# Editing a nanobody against a DUF6984 domain-containing protein

A tryptophan on a β-strand was the landmark of this binding site, offering a broad aromatic face among methionines and acidic side chains. It belonged to the target, a DUF6984 domain-containing protein from unclassified Bacteroidota.

Target sequence: MRKLYQKEKLLINCILEGKSHEYDIENLYVSEMNDGGMGSLYFIMEDKDEHYRKMGRMIVEKQFLDTDNVPILVSLNVDEDGYLFELDIWRADFGIILEYPTC

Starting nanobody: QVKLEESGGGLVQAGGSLRLSCAASGRTEGIYAMGWFRQTPGKERELVAAINVRSGLQHYADSVKGRFTISRDNAKSTVYLQMNSLKPEDTAVYYCAAKRFARHEIYWGPGTQVTVSS

The two are predicted to dock like this:
Amino acid sequence: MRKLYQKEKLLINCILEGKSHEYDIENLYVSEMNDGGMGSLYFIMEDKDEHYRKMGRMIVEKQFLDTDNVPILVSLNVDEDGYLFELDIWRADFGIILEYPTC
Amino acid sequence: QVKLEESGGGLVQAGGSLRLSCAASGRTEGIYAMGWFRQTPGKERELVAAINVRSGLQHYADSVKGRFTISRDNAKSTVYLQMNSLKPEDTAVYYCAAKRFARHEIYWGPGTQVTVSS
């Protein structure tokens, strides 16, 4: 469990397009998903049983291009109660992310 | 772990259609992406279409855009590839692939042959 890195805050701020303050991003804790080096994150809620949280819906999506022009699809998901659940970073050919997406 | 089974391959005339299915079984919880790849002899396996099964985001190779559609049925842990307006150059072995959290390897099906005759 750790806080967001600066590059992760920048990405989240970019894809939320000015709504980041609604989620208190500076104080969130995350864990890295074992997704094969794509950089997906799970948001941790200290006052909830995290093993029972389920994805509710995607609230934002944005497409980027990796350095070799393969799409990187980034989405931010909330749980069934509307709290941040995961940052999903997916390279569409299932390969390893070559460069972390930036705006 | 995860077992993938493809079906729906076969012989079809140019301009025709086929629908491929890929059913996932075993430890399917945590599968976050599925897709279709194809390979002809002597060439590298290439992506055809992929879907992020959590968000629903889709990606297609340029060579199949507008002709092929990937879709999913999460209740059955199944993805489909609808292939329309088939061309002889679509002839290949088509492989289903899945990627799961907690593993960084790609799971592959055994493949199904698609042959498009002129």

Every structure and binding outcome here was computed, with no affinity measurement behind it. Numbering runs sequentially along each chain and follows no antibody scheme.

At the start, binder Ala33, Ala50 and Asn52 lay against that tryptophan, Trp90, while binder Phe37, Ala97, Lys99 and Ile106 gathered around target Phe94. Each candidate was made from the best design so far, called the reference, and compared with it.

## 1. p.Gly35Arg

The CDR1 edit p.Gly35Arg gave a predicted loss and was dropped. Glycine had only grazed target Phe94. The candidate could not be placed reliably on the target, so its contacts were unknown, though a long, charged side chain may have lacked room.

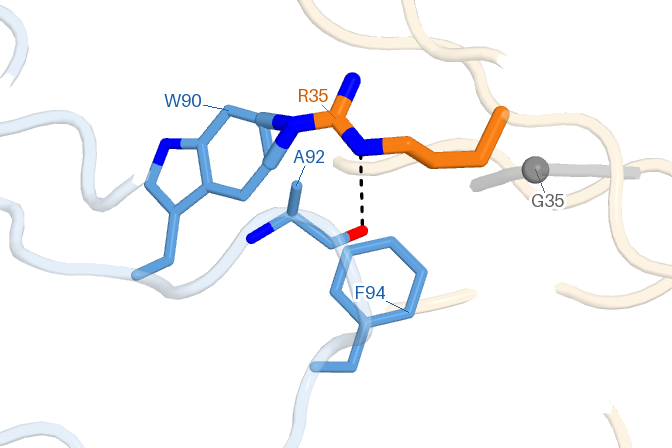
Close-up of p.Gly35Arg, with the old residue gray, the new one orange and target Trp90, Ala92 and Phe94 blue. Here and below, any dashes link polar atoms that lie close in one sampled model; some don't hold up in repeat predictions, and the text doesn't count them.

## 2. p.His104Gly

With p.His104Gly in CDR3, the candidate was predicted to bind more tightly and became the reference. Histidine had brushed target Gly36, and glycine lay just as lightly beside target Met33, Asn34 and Asp35. Binder Lys99, however, gained a salt bridge to target Asp35 and hydrogen bonds to target Ser40 and the Ile89 backbone. Glycine's flexibility may have let the loop settle differently.

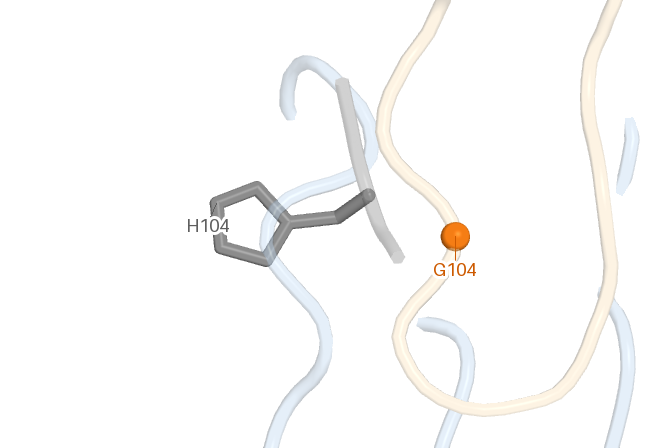
Close-up of p.His104Gly, with the old binder laid onto the new pose.

## 3. p.Arg54Ser

In CDR2, p.Arg54Ser brought a predicted gain and was kept. Arginine had originally formed salt bridges with target Glu86 and Asp88, but in the current reference it simply rested on target Met58. Serine hydrogen-bonded to target Glu61 instead, suggesting that a short donor served better than a long chain with an unpaired charge.

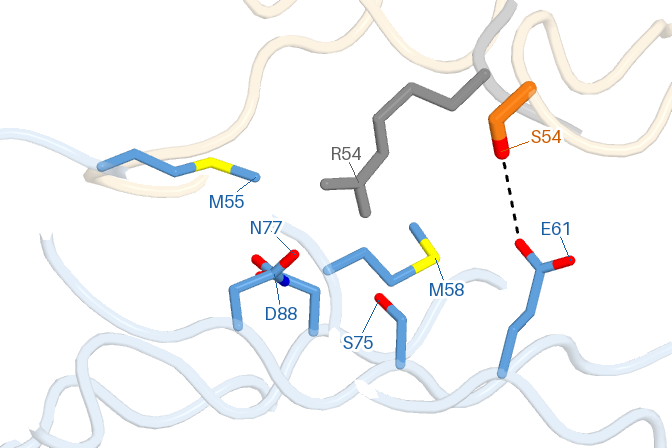
The p.Arg54Ser edit beside target Met58, Glu61 and Asp88.

## 4. p.Tyr32Phe + p.Ser54Phe

Combining p.Tyr32Phe + p.Ser54Phe, in CDR1 and CDR2, produced a predicted loss, and neither was retained. Binder Phe32 kept tyrosine's contact with target Trp90 and added target Asp88. Binder Phe54 leaned on target Met58 but had no hydroxyl for target Glu61. That missing hydrogen bond was a plausible cost, although the two edits were not separated.

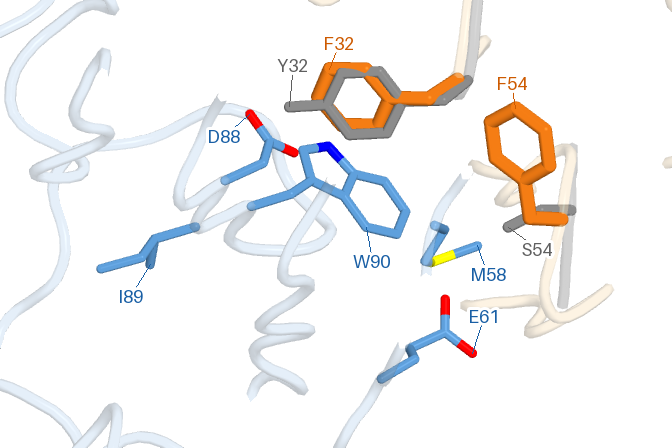
The p.Tyr32Phe + p.Ser54Phe edits with target Met58, Glu61, Asp88 and Trp90.

## 5. p.Ile106Thr

The candidate carrying p.Ile106Thr in CDR3 was predicted to bind more weakly, so the reference stood. Both β-branched side chains touched target Phe94. Elsewhere, binder Phe101 reached target Glu86, while binder Lys99 lost its salt bridge to target Asp35. The smaller, more polar threonine may have acted through the surrounding loop.

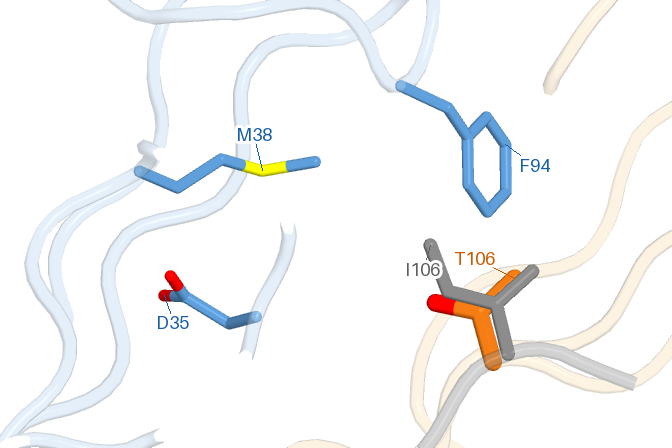
The p.Ile106Thr edit near target Asp35, Met38 and Phe94.

## 6. p.Ala50Leu

A CDR2 edit, p.Ala50Leu, caused a large predicted loss and was discarded. Leucine still met target Trp90, but binder Asn52, Ser54 and Leu57 lost their interactions with target Trp90, Glu61 and Pro71, respectively. New hydrogen bonds from binder Tyr32 to target Asp88 and Trp90 did not compensate. The extra bulk probably displaced CDR2 from a surface that alanine fitted closely.

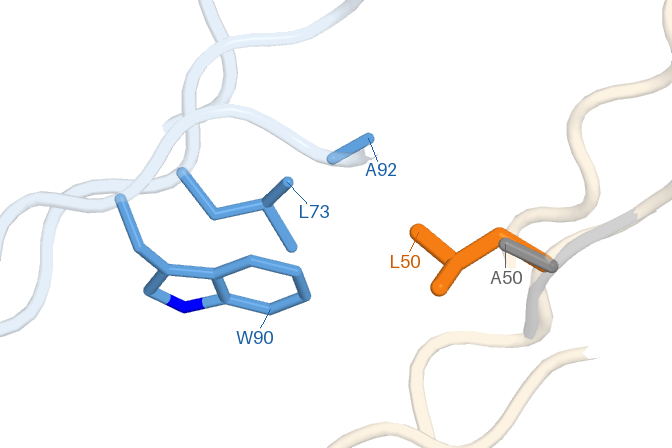
The p.Ala50Leu edit with target Leu73, Trp90 and Ala92, the old binder laid onto the new pose.

## 7. p.Gly104Arg

Introducing p.Gly104Arg into CDR3 led to a predicted loss, and glycine stayed. Both residues only skimmed target Met33, Asn34 and Asp35, so the contacts did not explain the result. Reduced backbone freedom was one possibility.

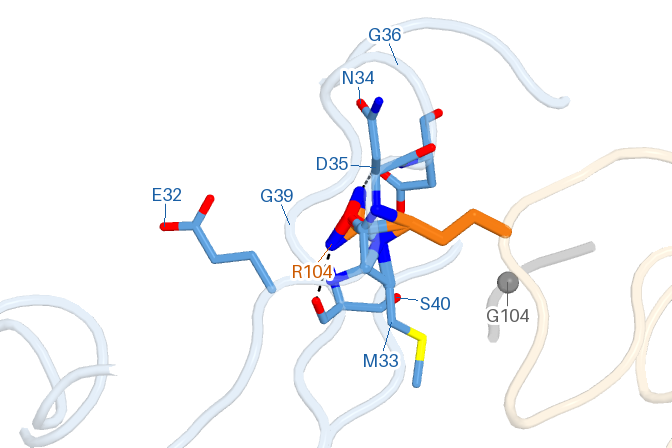
The p.Gly104Arg edit alongside target Met33, Asn34 and Asp35.

## 8. p.Arg103Pro + p.Ile106Phe

With p.Arg103Pro + p.Ile106Phe, both in CDR3, the candidate was predicted to bind far more weakly and was set aside. Arginine had glanced off target Met33, Glu50 and Glu86, whereas proline found no lasting partner. Binder Phe106 kept target Phe94 and added target Asp35 and Met38. Proline may have constrained the loop, or the larger ring may have crowded it, but neither was tested alone.

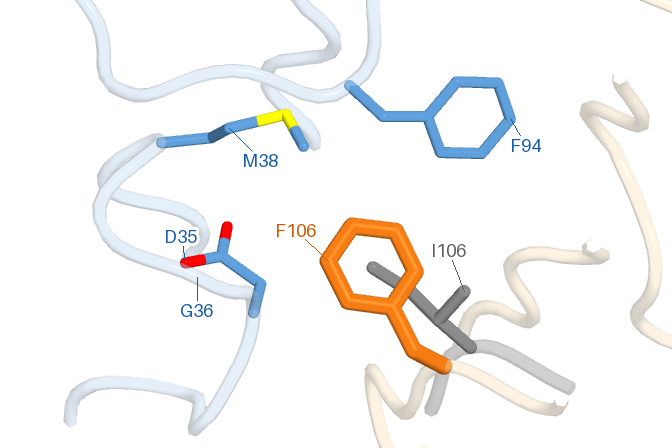
The p.Ile106Phe edit with target Asp35, Met38 and Phe94.

## 9. p.Asn52Ser

Shortening a CDR2 side chain through p.Asn52Ser yielded a predicted gain and a new reference. Asparagine had contacted target Leu73 and Trp90, and serine retained only Trp90. The contacts alone did not account for the gain, though a smaller residue may have sat more comfortably against the ring.

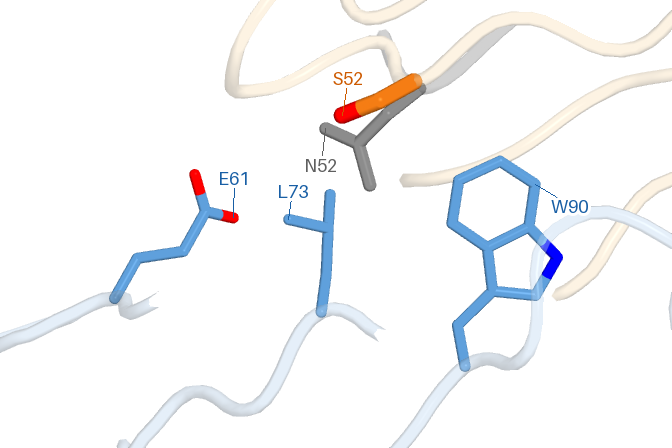
The p.Asn52Ser edit beside target Glu61, Leu73 and Trp90.

## 10. p.Phe101Tyr

The CDR3 edit p.Phe101Tyr left predicted binding essentially unchanged, and the reference kept phenylalanine. Both rings lay against target Met55, Asn77 and Asp88, but tyrosine gave up target Met58. This partly polar patch seemed to accept the hydroxyl without rewarding it.

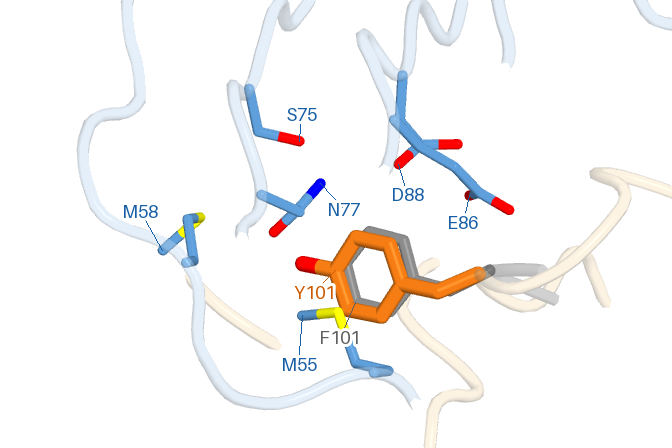
The p.Phe101Tyr edit among target Met55, Met58, Asn77 and Asp88.

## 11. p.Gly104Arg

Repeated on the reference containing Ser52, p.Gly104Arg again gave a predicted loss and was dropped. Arginine now pressed against target Met33 and Asn34, which glycine had merely brushed. Yet binder Lys99 lost its links to target Asp35 and the Ile89 backbone, and binder Phe101 left target Met58. Both arginine candidates fitted the idea that loop freedom mattered more here than direct contact.

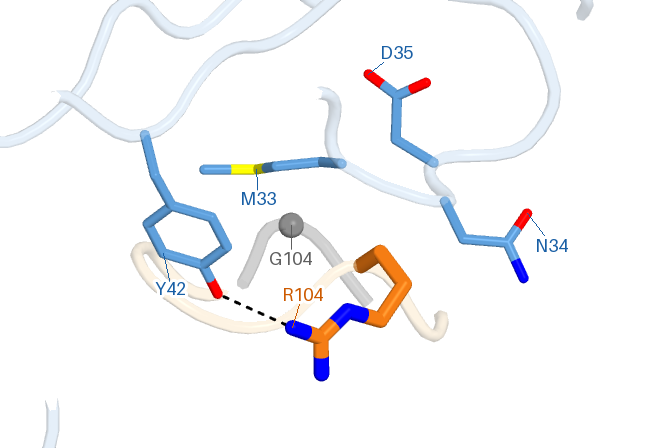
The p.Gly104Arg edit with target Met33, Asn34, Asp35 and Tyr42.

## 12. p.Ile106Asp

After p.Ile106Asp in CDR3, the nanobody was predicted to bind more weakly, leaving the reference in place. Isoleucine had rested on target Phe94, but aspartate held no steady contact. Binder Lys99 lost its bonds to target Asp35 and Ile89, although binder Arg103 gained a hydrogen bond to target Tyr42. A carboxylate was probably ill suited to a nonpolar ring with an acidic neighbour.

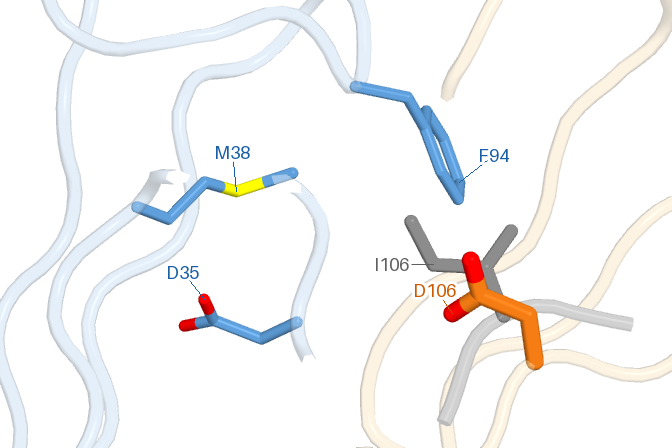
The p.Ile106Asp edit near target Asp35, Met38 and Phe94.

## 13. p.Ser52Val + p.Phe101Glu

Together, p.Ser52Val + p.Phe101Glu in CDR2 and CDR3 brought a large predicted loss and were rejected. Serine had touched target Trp90, and phenylalanine had covered target Met55, Met58, Asn77 and Asp88. No dependable binding arrangement emerged for the candidate. Valine may have crowded the tryptophan, or glutamate may have been repelled by target Asp88, but their effects could not be told apart.

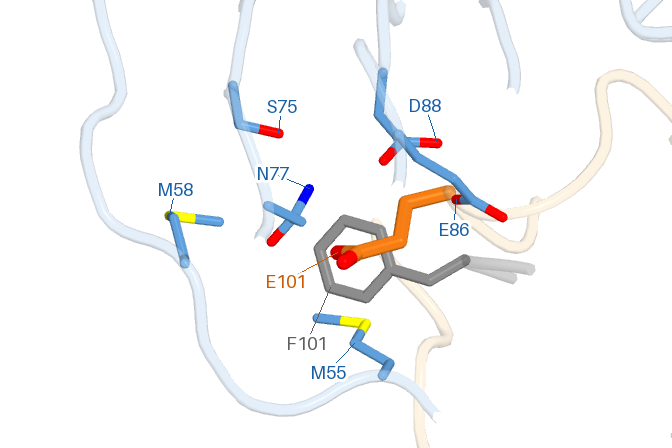
The p.Phe101Glu edit laid onto the earlier design's pose, with target Met55, Met58, Glu86 and Asp88.

## 14. p.Ile106Thr

Applied to the Ser52 reference, p.Ile106Thr gave a predicted gain and was carried forward. Threonine preserved the contact with target Phe94. Binder Ala102 gained a backbone hydrogen bond to target Tyr42, and binder Ser54 replaced binder Phe101 against target Met58, while binder Lys99 lost its bonds to target Asp35 and Ile89.

The same edit had been unfavorable in candidate 5, where the binder still carried Asn52. The salt bridge vanished both times, so it could not explain the reversal, which may have reflected the changed background.

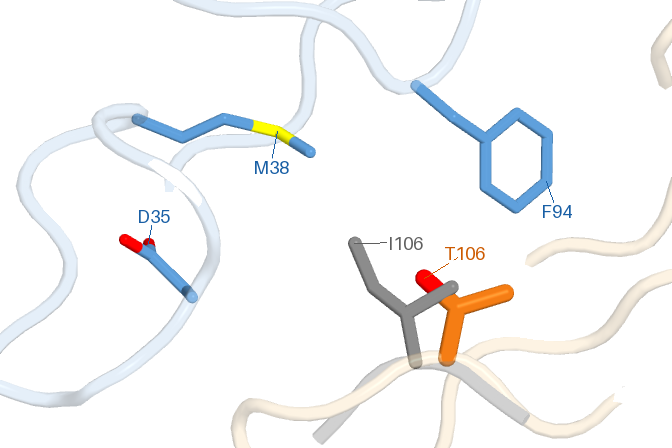
The p.Ile106Thr edit beside target Asp35, Met38 and Phe94.

## 15. p.Ala33Trp

The candidate with p.Ala33Trp in CDR1 was predicted to bind much more weakly, and alanine remained. Tryptophan kept target Trp90 and added target Phe94, but binder Ser54, Leu57 and Lys99 came away from target Met58, Leu73 and Phe94, respectively. As at binder position 50, bulk beside target Trp90 appeared to disturb the wider fit.

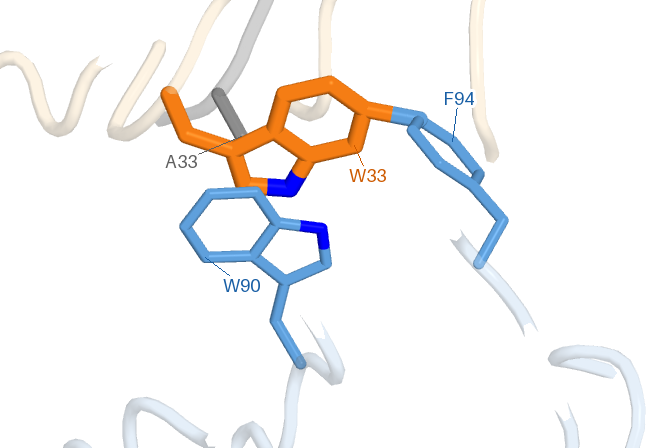
The p.Ala33Trp edit with target Trp90 and Phe94.

## 16. p.Gly30Leu + p.Phe101Tyr

Pairing p.Gly30Leu + p.Phe101Tyr, in CDR1 and CDR3, produced a predicted gain, and both entered the reference. Glycine had lacked a steady partner, whereas leucine met the hydrophobic side chain of target Met55. Tyrosine kept phenylalanine's contacts with target Met55, Asn77 and Asp88. Since tyrosine alone had been neutral, leucine was the likelier contributor, although that comparison used an earlier reference.

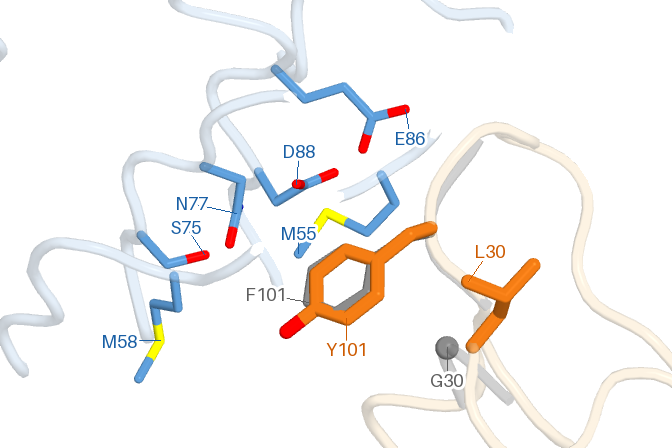
The p.Gly30Leu + p.Phe101Tyr edits with target Met55, Met58, Asn77 and Asp88.

## The resulting design and the target's preferences

Candidate 16 was the overall best, carrying p.Gly30Leu + p.Asn52Ser + p.Arg54Ser + p.Phe101Tyr + p.His104Gly + p.Ile106Thr. It was predicted to bind far more tightly than the starting nanobody, and its interface was modelled with confidence.

Final nanobody: QVKLEESGGGLVQAGGSLRLSCAASGRTELIYAMGWFRQTPGKERELVAAISVSSGLQHYADSVKGRFTISRDNAKSTVYLQMNSLKPEDTAVYYCAAKRYARGETYWGPGTQVTVSS

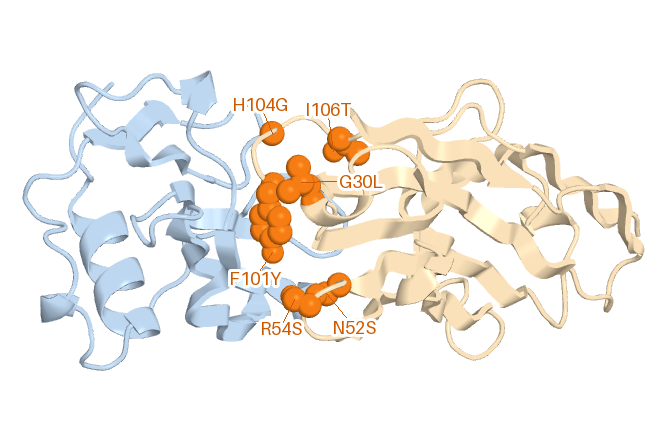
The whole final complex, with the target pale blue, the binder pale orange and side chains that differ from the start as orange spheres.

The predictions favored small side chains against target Trp90: alanine at binder positions 33 and 50 and serine at 52, accompanied by binder Tyr32. Target Phe94 was held by binder Phe37, Ala97, Lys99 and position 106, where an uncharged β-branched residue did best, with isoleucine or threonine preferred according to background. Binder Leu57 and His59, never edited, covered the patch around target Pro71.

Elsewhere on the binder, the predictions favored a short hydrogen-bond donor at 54 for target Glu61, an aromatic ring at 101 against target Met55, Asn77 and Asp88, glycine at 104, and probably a hydrophobic residue at 30 for target Met55. They argued against bulk at 33 or 50, arginine at 35 or 104, and aspartate at 106.